Designing a minibinder against ribosomal RNA large subunit methyltransferase H

The target is ribosomal RNA large subunit methyltransferase H from the Parcubacteria group.

Target sequence: MKTVYIRTIGRLPEPWQREAESMYSARLKPFTKLEIVELPEGQKGSAKPNAEATKKAEAASLLRGVRDDAVVVALDETGTEMNSVAFSKNLSEWSGRRPVIFLIGGSWGLHQDVKKRANVSLSFGIMTLPHGLARIVLLEQLYRACMIEAGKTYHK

Starting binder: DDDDDDDDDEEDFRRALRIFLLLIEVAFRLFADAPPGEYGRAERIFQKMREEILEMFEEYLRRRF

Computed backbone of the complex, before any changes:
């Protein structure tokens, strides 16, 4: 059974997104020990947001308590794209003896501190996804990867 | 403004289109894999997700073209 964490800045803003998260989390239960941790946005009360300061504060929150031996996967629009078969193979390799931690930034994206810590930067494409949709896509891709590994027909 | 923005790169557009189609498949799978009794709820979620994905693609086209 894989140990998977998703650490993400902010809450899902739409009720349908929360429902989708719930449905995919239930589907993942036979395959993963999944924990989703929502962390506060780093911008508080500023009339003119400072992207660097916000991203830096969020990076500190995202990385707090992350074990040195964990495989950290940063969701980053400039990261590596993977098809479902490649992602399934990589997920199996990453999760062998270590927890896998996915990091999703806030509206300003991820600070360099996160990118430096990350073992892998993962992209879902050249479009910037809203973080709520990014989380739902990640959950579906995790489920597909588990189904591929189990030999179930998601593509076969 | 920058010549290297890839606005004219057909391969870049094709990659964006493939990812957009992947997102539509993700939305469909949420509905298609729903257990009995959850179809109405899953269909509602699918429709909302589809709307958001289409809005994203329209925004991508606006910025690119």
């Amino acid at each position: 059974m894989k140990t998977v964490y998703i650490r993400t800045i902010g809450r899902l803003p739409e009720p349908w997104q929360r429902e989708a998260e719930s449905m995919y989390s239930a589907r993942l239960k036979p395959f993963t020990k999944l924990e989703i941790v929502e962390l506060p946005e780093g911008q508080k009360g500023s009339a003119k947001p400072n992207a660097e300061a916000t991203k830096k504060a969020e990076a500190a929150s995202l990385l707090r308590g992350v074990r040195d031996d964990a495989v950290v996967v940063a969701l980053d629009e400039t990261g590596t794209e993977m098809n479902s078969v490649a992602f399934s193979k990589n997920l199996s390799e990453w999760s062998g003896r270590r927890p896998v931690i996915f990091l999703i930034g806030g509206s300003w994206g991820l600070h360099q501190d996160v990118k430096k810590r990350a073992n892998v930067s993962l992209s879902f494409g050249i479009m910037t996804l809203p973080h709520g949709l990014a989380r739902i896509v990640l959950l579906e891709q995790l489920y597909r990867a588990c189904m591929i590994e189990a030999g179930k027909t998601y593509h076969k | 403004d920058d010549d290297d923005d890839d606005d004219d790169d057909e391969e870049d557009f094709r990659r964006a289109l493939r990812i957009f189609l992947l997102l539509i498949e993700v939305a469909f799978r949420l509905f298609a894999d729903a257990p009995p009794g959850e179809y109405g709820r899953a269909e509602r979620i699918f429709q909302k997700m589809r709307e958001e994905i289409l809005e994203m693609f329209e925004e991508y086209l606006r910025r690119r073209f």

All structures here, and all verdicts on whether a swap strengthens, weakens or preserves binding, are computed rather than measured.

In which direction does F20H/R41E shift affinity for the target? Downward, the prediction says. The binder's Phe20 only grazes the target's Met127, while its Arg41 forms a salt bridge with the target's Glu19. The variant has no reliable bound structure. Placing a negative charge beside Glu19 is a plausible cause, but the two swaps cannot be judged separately. The starting design remains the current lead.

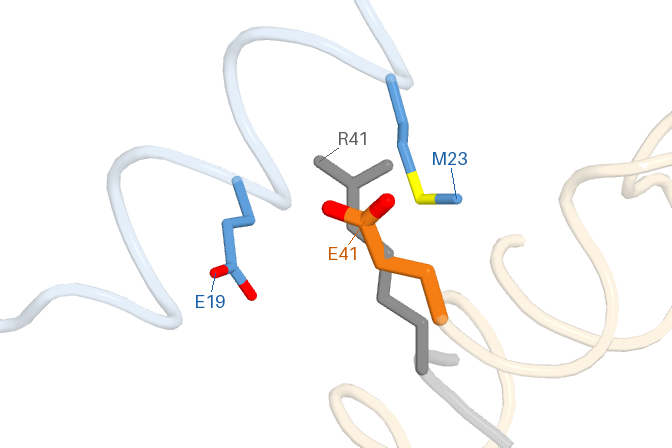
R41E beside the target's Glu19 and Met23, with the old side chain gray, the new one orange and target residues blue. Each close-up shows one of several predicted models, with close polar atoms joined by dashes; some don't hold up in repeat predictions, and the text doesn't count them.

Is Y60F worth synthesizing if the goal is tighter binding? Probably not; predicted binding is unchanged, and the swap is not kept. On the binder's second helix, Tyr60 and Phe60 both rest against the target's Met127, which suggests that the ring makes the contact and the hydroxyl adds little.

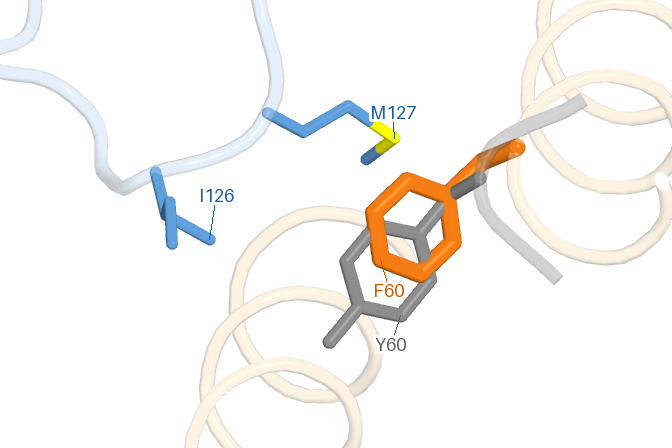
Y60F with the target's Ile126 and Met127.

Is the L30F version a better binder than the current lead? Yes, it is predicted to be, and it becomes the current lead. Leu30, on the binder's first helix, lies against the target's Met23 and Tyr24. Phe30 keeps both and also packs against Ala20 and Arg27, retaining a backbone hydrogen bond to Arg27 but not the one to Tyr24. The broad ring probably covers this helical patch more fully, outweighing a lost contact between the binder's Met49 and the target's Leu133.

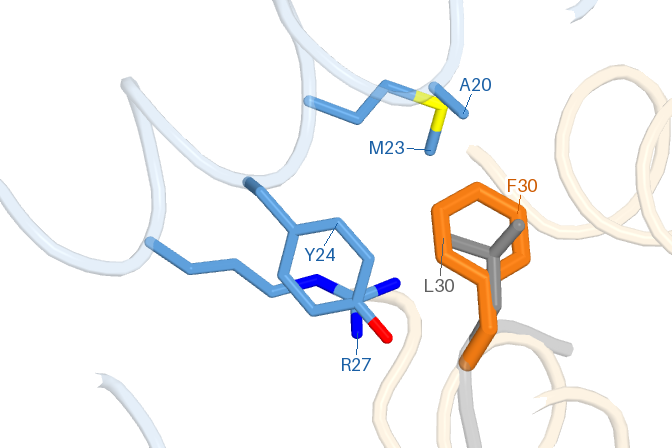
L30F among the target's Ala20, Met23, Tyr24 and Arg27.

Would F30V be a gain or a loss for binding? A predicted loss, so Phe30 stays. Of the target residues that the ring covers, valine packs against only Tyr24, though the backbone bond to Arg27 survives. The target's Met23 trades a contact with the binder's Glu38 for one with Ile45, and the binder's Met56 leaves the target's Leu129. Valine is hydrophobic but seems too short to fill the site.

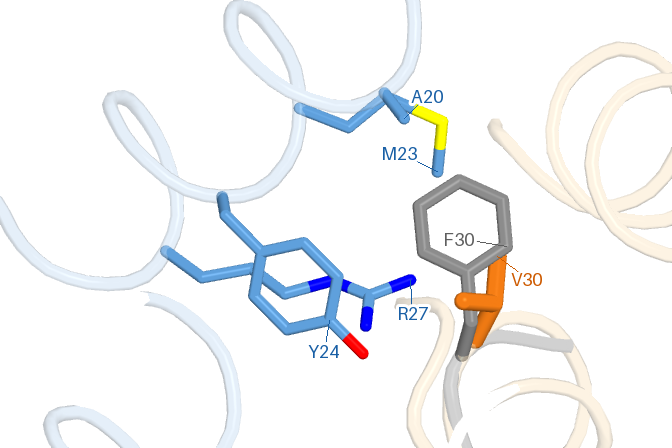
F30V with the target's Ala20, Met23, Tyr24 and Arg27.

Say we engineer F30Y/E52Q into the binder: gain, loss or no real change? A large predicted loss, and the pair is dropped. The binder's Phe30 gains a hydroxyl, and its Glu52, which touches the target's Leu133, loses its charge. No dependable pose emerges, and this step alone cannot show which swap is responsible.

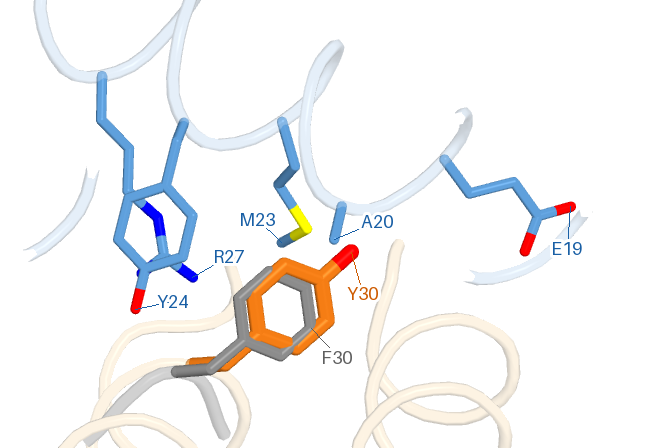
F30Y near the target's Glu19, Ala20, Met23, Tyr24 and Arg27.

Does F30Y by itself make the association less stable? Yes, far less stable in the prediction, again without a trustworthy pose, and it is discarded. The hydroxyl is thus enough to account for the previous result, leaving the effect of E52Q unknown. The ring probably fits so snugly against the target's helix that an extra polar group either clashes or is buried without a partner.

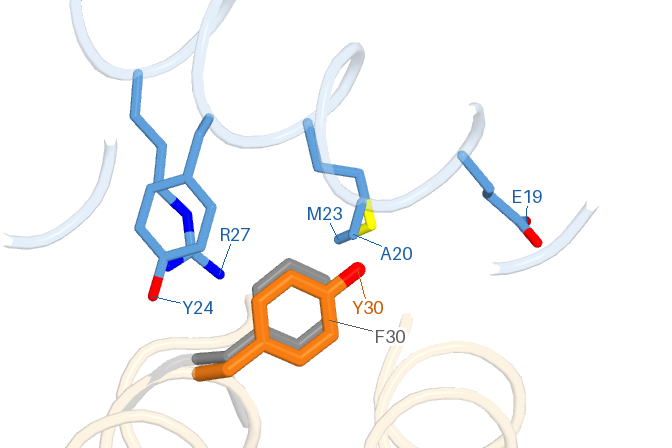
F30Y as a single swap, with the target's Ala20, Met23, Tyr24 and Arg27.

Which way does F30R move affinity? Steeply downward, by the calculation, so Phe30 is retained. The complex cannot be modelled with confidence. Arginine would bring a positive charge into largely nonpolar packing near the target's own Arg27, so the cost of shedding water and charge repulsion are both possible explanations.

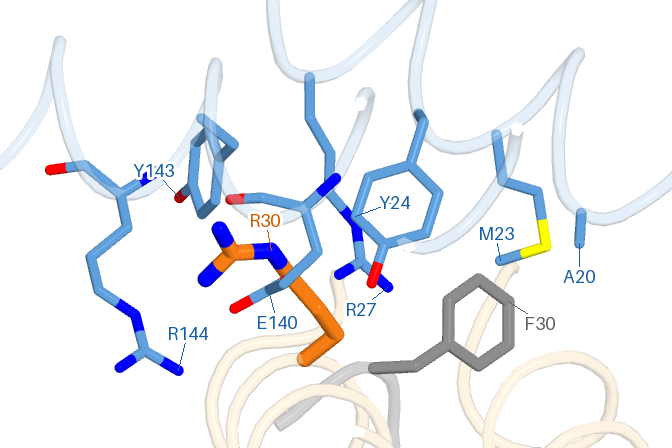
F30R overlaid on the current lead's pose, with target residues including Tyr24, Arg27, Glu140 and Arg144.

Is F30A worth making for tighter binding? No, it is expected to bind worse and is set aside. Ala30 makes backbone hydrogen bonds to the target's Tyr24 and Arg27 but packs against Tyr24 alone. The binder's Arg29 and Arg41 pick up hydrogen bonds, which apparently cannot replace the ring. Small nonpolar residues here weaken predicted binding yet preserve a pose, whereas the large ones with polar tips do much more harm.

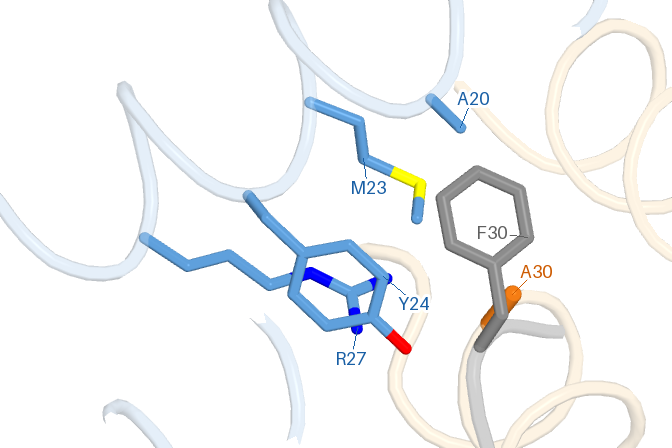
F30A with the target's Ala20, Met23, Tyr24 and Arg27.

Does the L23S version bind better than the current lead? No, the two are predicted to be on par, and Leu23 stays. This binder leucine leans on the target's Leu129, which serine scarcely reaches. The binder's Ile19 now contacts Leu129 and may make up the difference.

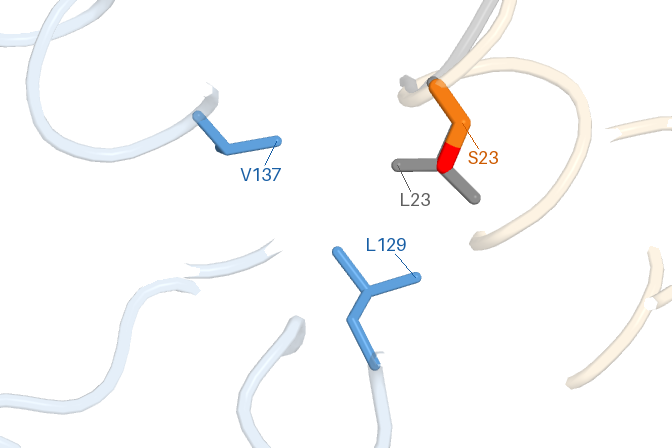
L23S near the target's Leu129 and Val137.

Would I45L be a gain or a loss? A heavy loss in the model, so it is not adopted. Ile45, on the binder's second helix, fits against the target's Trp16, Glu19 and Ala20, but with leucine no convincing pose is found. The two side chains are equal in size and differ in where they branch, so this spot probably demands a particular shape.

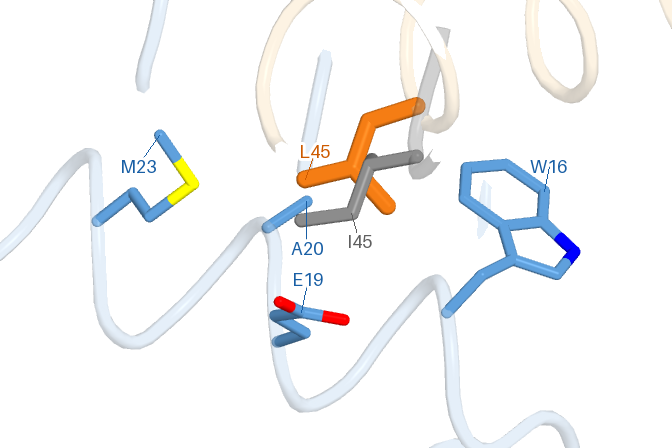
I45L with the target's Trp16, Glu19, Ala20 and Met23.

Suppose we build in A16G/V26M: does binding gain, lose or hold steady? It is predicted to gain, and both swaps enter the current lead. The binder's Ala16 has no steady target contact, and Gly16 just brushes the target's Met127. The binder's Val26 packs against the target's Glu140, while the longer, flexible Met26 reaches Val137 too. Elsewhere, the target's Leu133 exchanges the binder's Glu52 for Ile53, and the binder's Arg41 stops packing on the target's Glu19. Methionine's added nonpolar contact is an appealing explanation, but neither swap is tested alone.

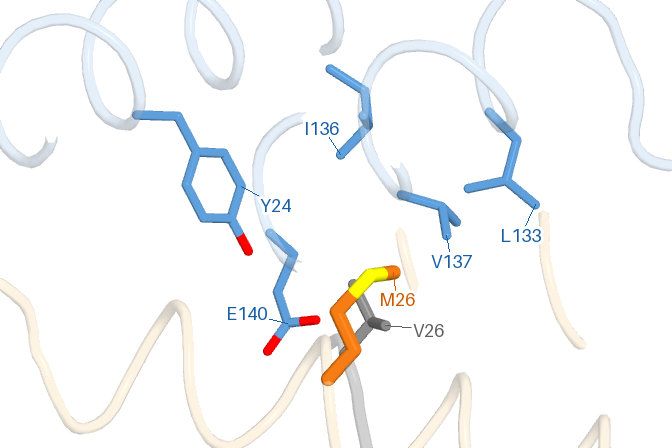
V26M among the target's Tyr24, Leu133, Ile136, Val137 and Glu140.

Does R41K destabilize the association? No, computed stability is about the same, and Arg41 remains. The binder's arginine forms a salt bridge with the target's Glu19 and touches Met23. Lysine packs against both without the bridge, so that particular pairing seems dispensable, at least while the positive charge is kept.

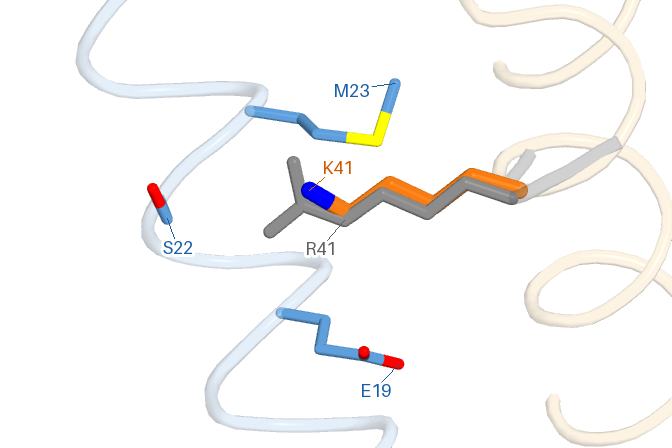
R41K with the target's Glu19, Ser22 and Met23.

In which direction does D7E shift affinity? Neither; affinity is likely unchanged, and the swap is left out. Position 7 lies in the acidic stretch at the start of the binder, where neither aspartate nor glutamate makes a lasting contact with the target.

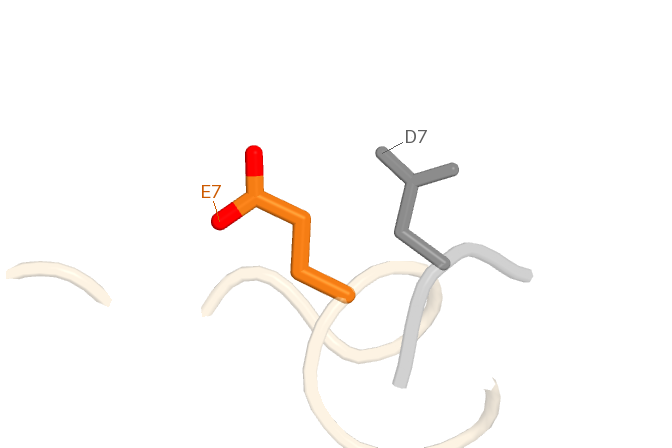
D7E, with no target residue near enough to be drawn.

Is I19Q worth synthesizing for tighter binding? Yes, it is predicted to bind better, and it becomes the current lead. The binder's Ile19 packs against Gly125 and Met127 in a target loop. Gln19 keeps that packing and adds hydrogen bonds to the backbone of Phe124, Ile126 and Met127. An amide can both donate and accept hydrogen bonds, which probably suits a loop with backbone groups available. The binder also gains a salt bridge from Arg15 to the target's Glu81, and its Asp12 and Phe57 settle against the target's Ile126 and Met127, respectively.

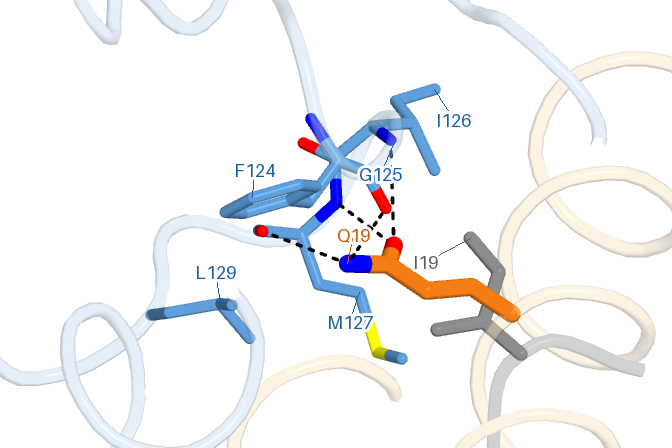
I19Q beside the target's Phe124, Gly125, Ile126, Met127 and Leu129.

Is the E52L version a better binder than the current lead? No, they are on par in the prediction, so Glu52 stays. In this design the binder's glutamate packs against the target's Trp16 and Leu133 and hydrogen-bonds to Gln17. Leucine keeps the packing but loses the bond, and the binder's Arg29 slips off the target's Tyr154. Greater hydrophobicity may roughly offset those losses.

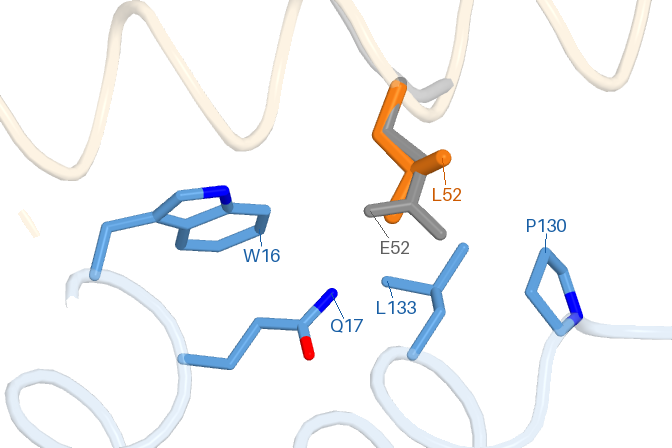
E52L with the target's Trp16, Gln17, Pro130 and Leu133.

Would Y60F be a gain or a loss in the current lead? Neither, according to the model, and Tyr60 is kept. The binder's Phe60 touches the target's Ile126 as well as Met127, but the extra contact brings no clear benefit. Once more the hydroxyl appears optional.

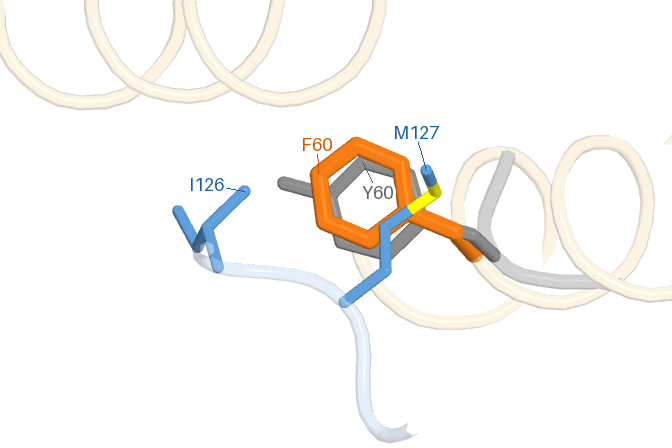
Y60F in the current lead, next to the target's Ile126 and Met127.

Say we introduce R18Y: gain, loss or no real change? No real change is predicted, and the swap is passed over. Neither arginine nor tyrosine at this position on the binder's first helix engages the target consistently, which probably explains why such different chemistry matters so little.

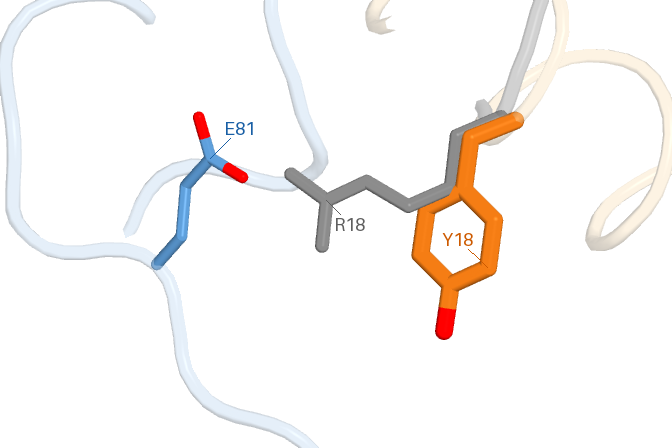
R18Y with the target's Glu81.

Does I53V make the association less stable? No, modelled stability is much the same, and Ile53 stays. Both side chains at this binder position only skim the target's Leu133, so removing a carbon probably costs little. A new contact between the binder's Leu23 and the target's Val137 does not tip the balance.

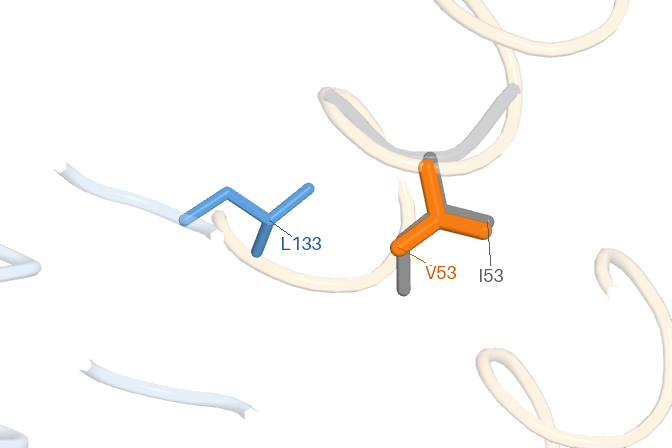
I53V near the target's Leu133.

The best design overall carries A16G/I19Q/V26M/L30F. It is predicted to bind far better than the starting design, with a confidently modelled interface.

Final binder: DDDDDDDDDEEDFRRGLRQFLLLIEMAFRFFADAPPGEYGRAERIFQKMREEILEMFEEYLRRRF

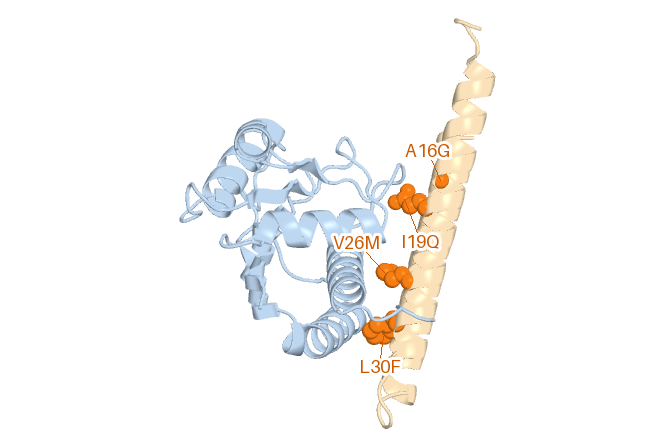
The whole final complex, with the target pale blue, the binder pale orange and side chains that differ from the start as orange spheres.

The predictions favor a binder that combines closely fitted nonpolar packing on the target's helices with hydrogen bonds to its loop. At binder position 30 they favor phenylalanine, spanning the target's Ala20, Met23, Tyr24 and Arg27. At position 45 they favor isoleucine, against the target's Glu19 and Ala20. At position 19 they favor glutamine, which bonds to the target's backbone from Phe124 to Met127. Methionine at position 26 reaches the target's Val137 and Glu140, though its predicted benefit is known only together with Gly16.

Around these positions, the binder's Lys48, Met49 and Glu52 cover the target's Trp16, and its Met56, Phe57 and Tyr60 gather on Met127. The swaps tried singly at binder positions 7, 18, 23, 41, 52, 53 and 60 leave predicted binding about the same. The predictions argue most strongly against tyrosine or arginine at position 30 and leucine at position 45. They also disfavor shrinking position 30 to valine or alanine and, less certainly because it is tested only in a pair, placing an acidic residue at position 41 beside the target's Glu19.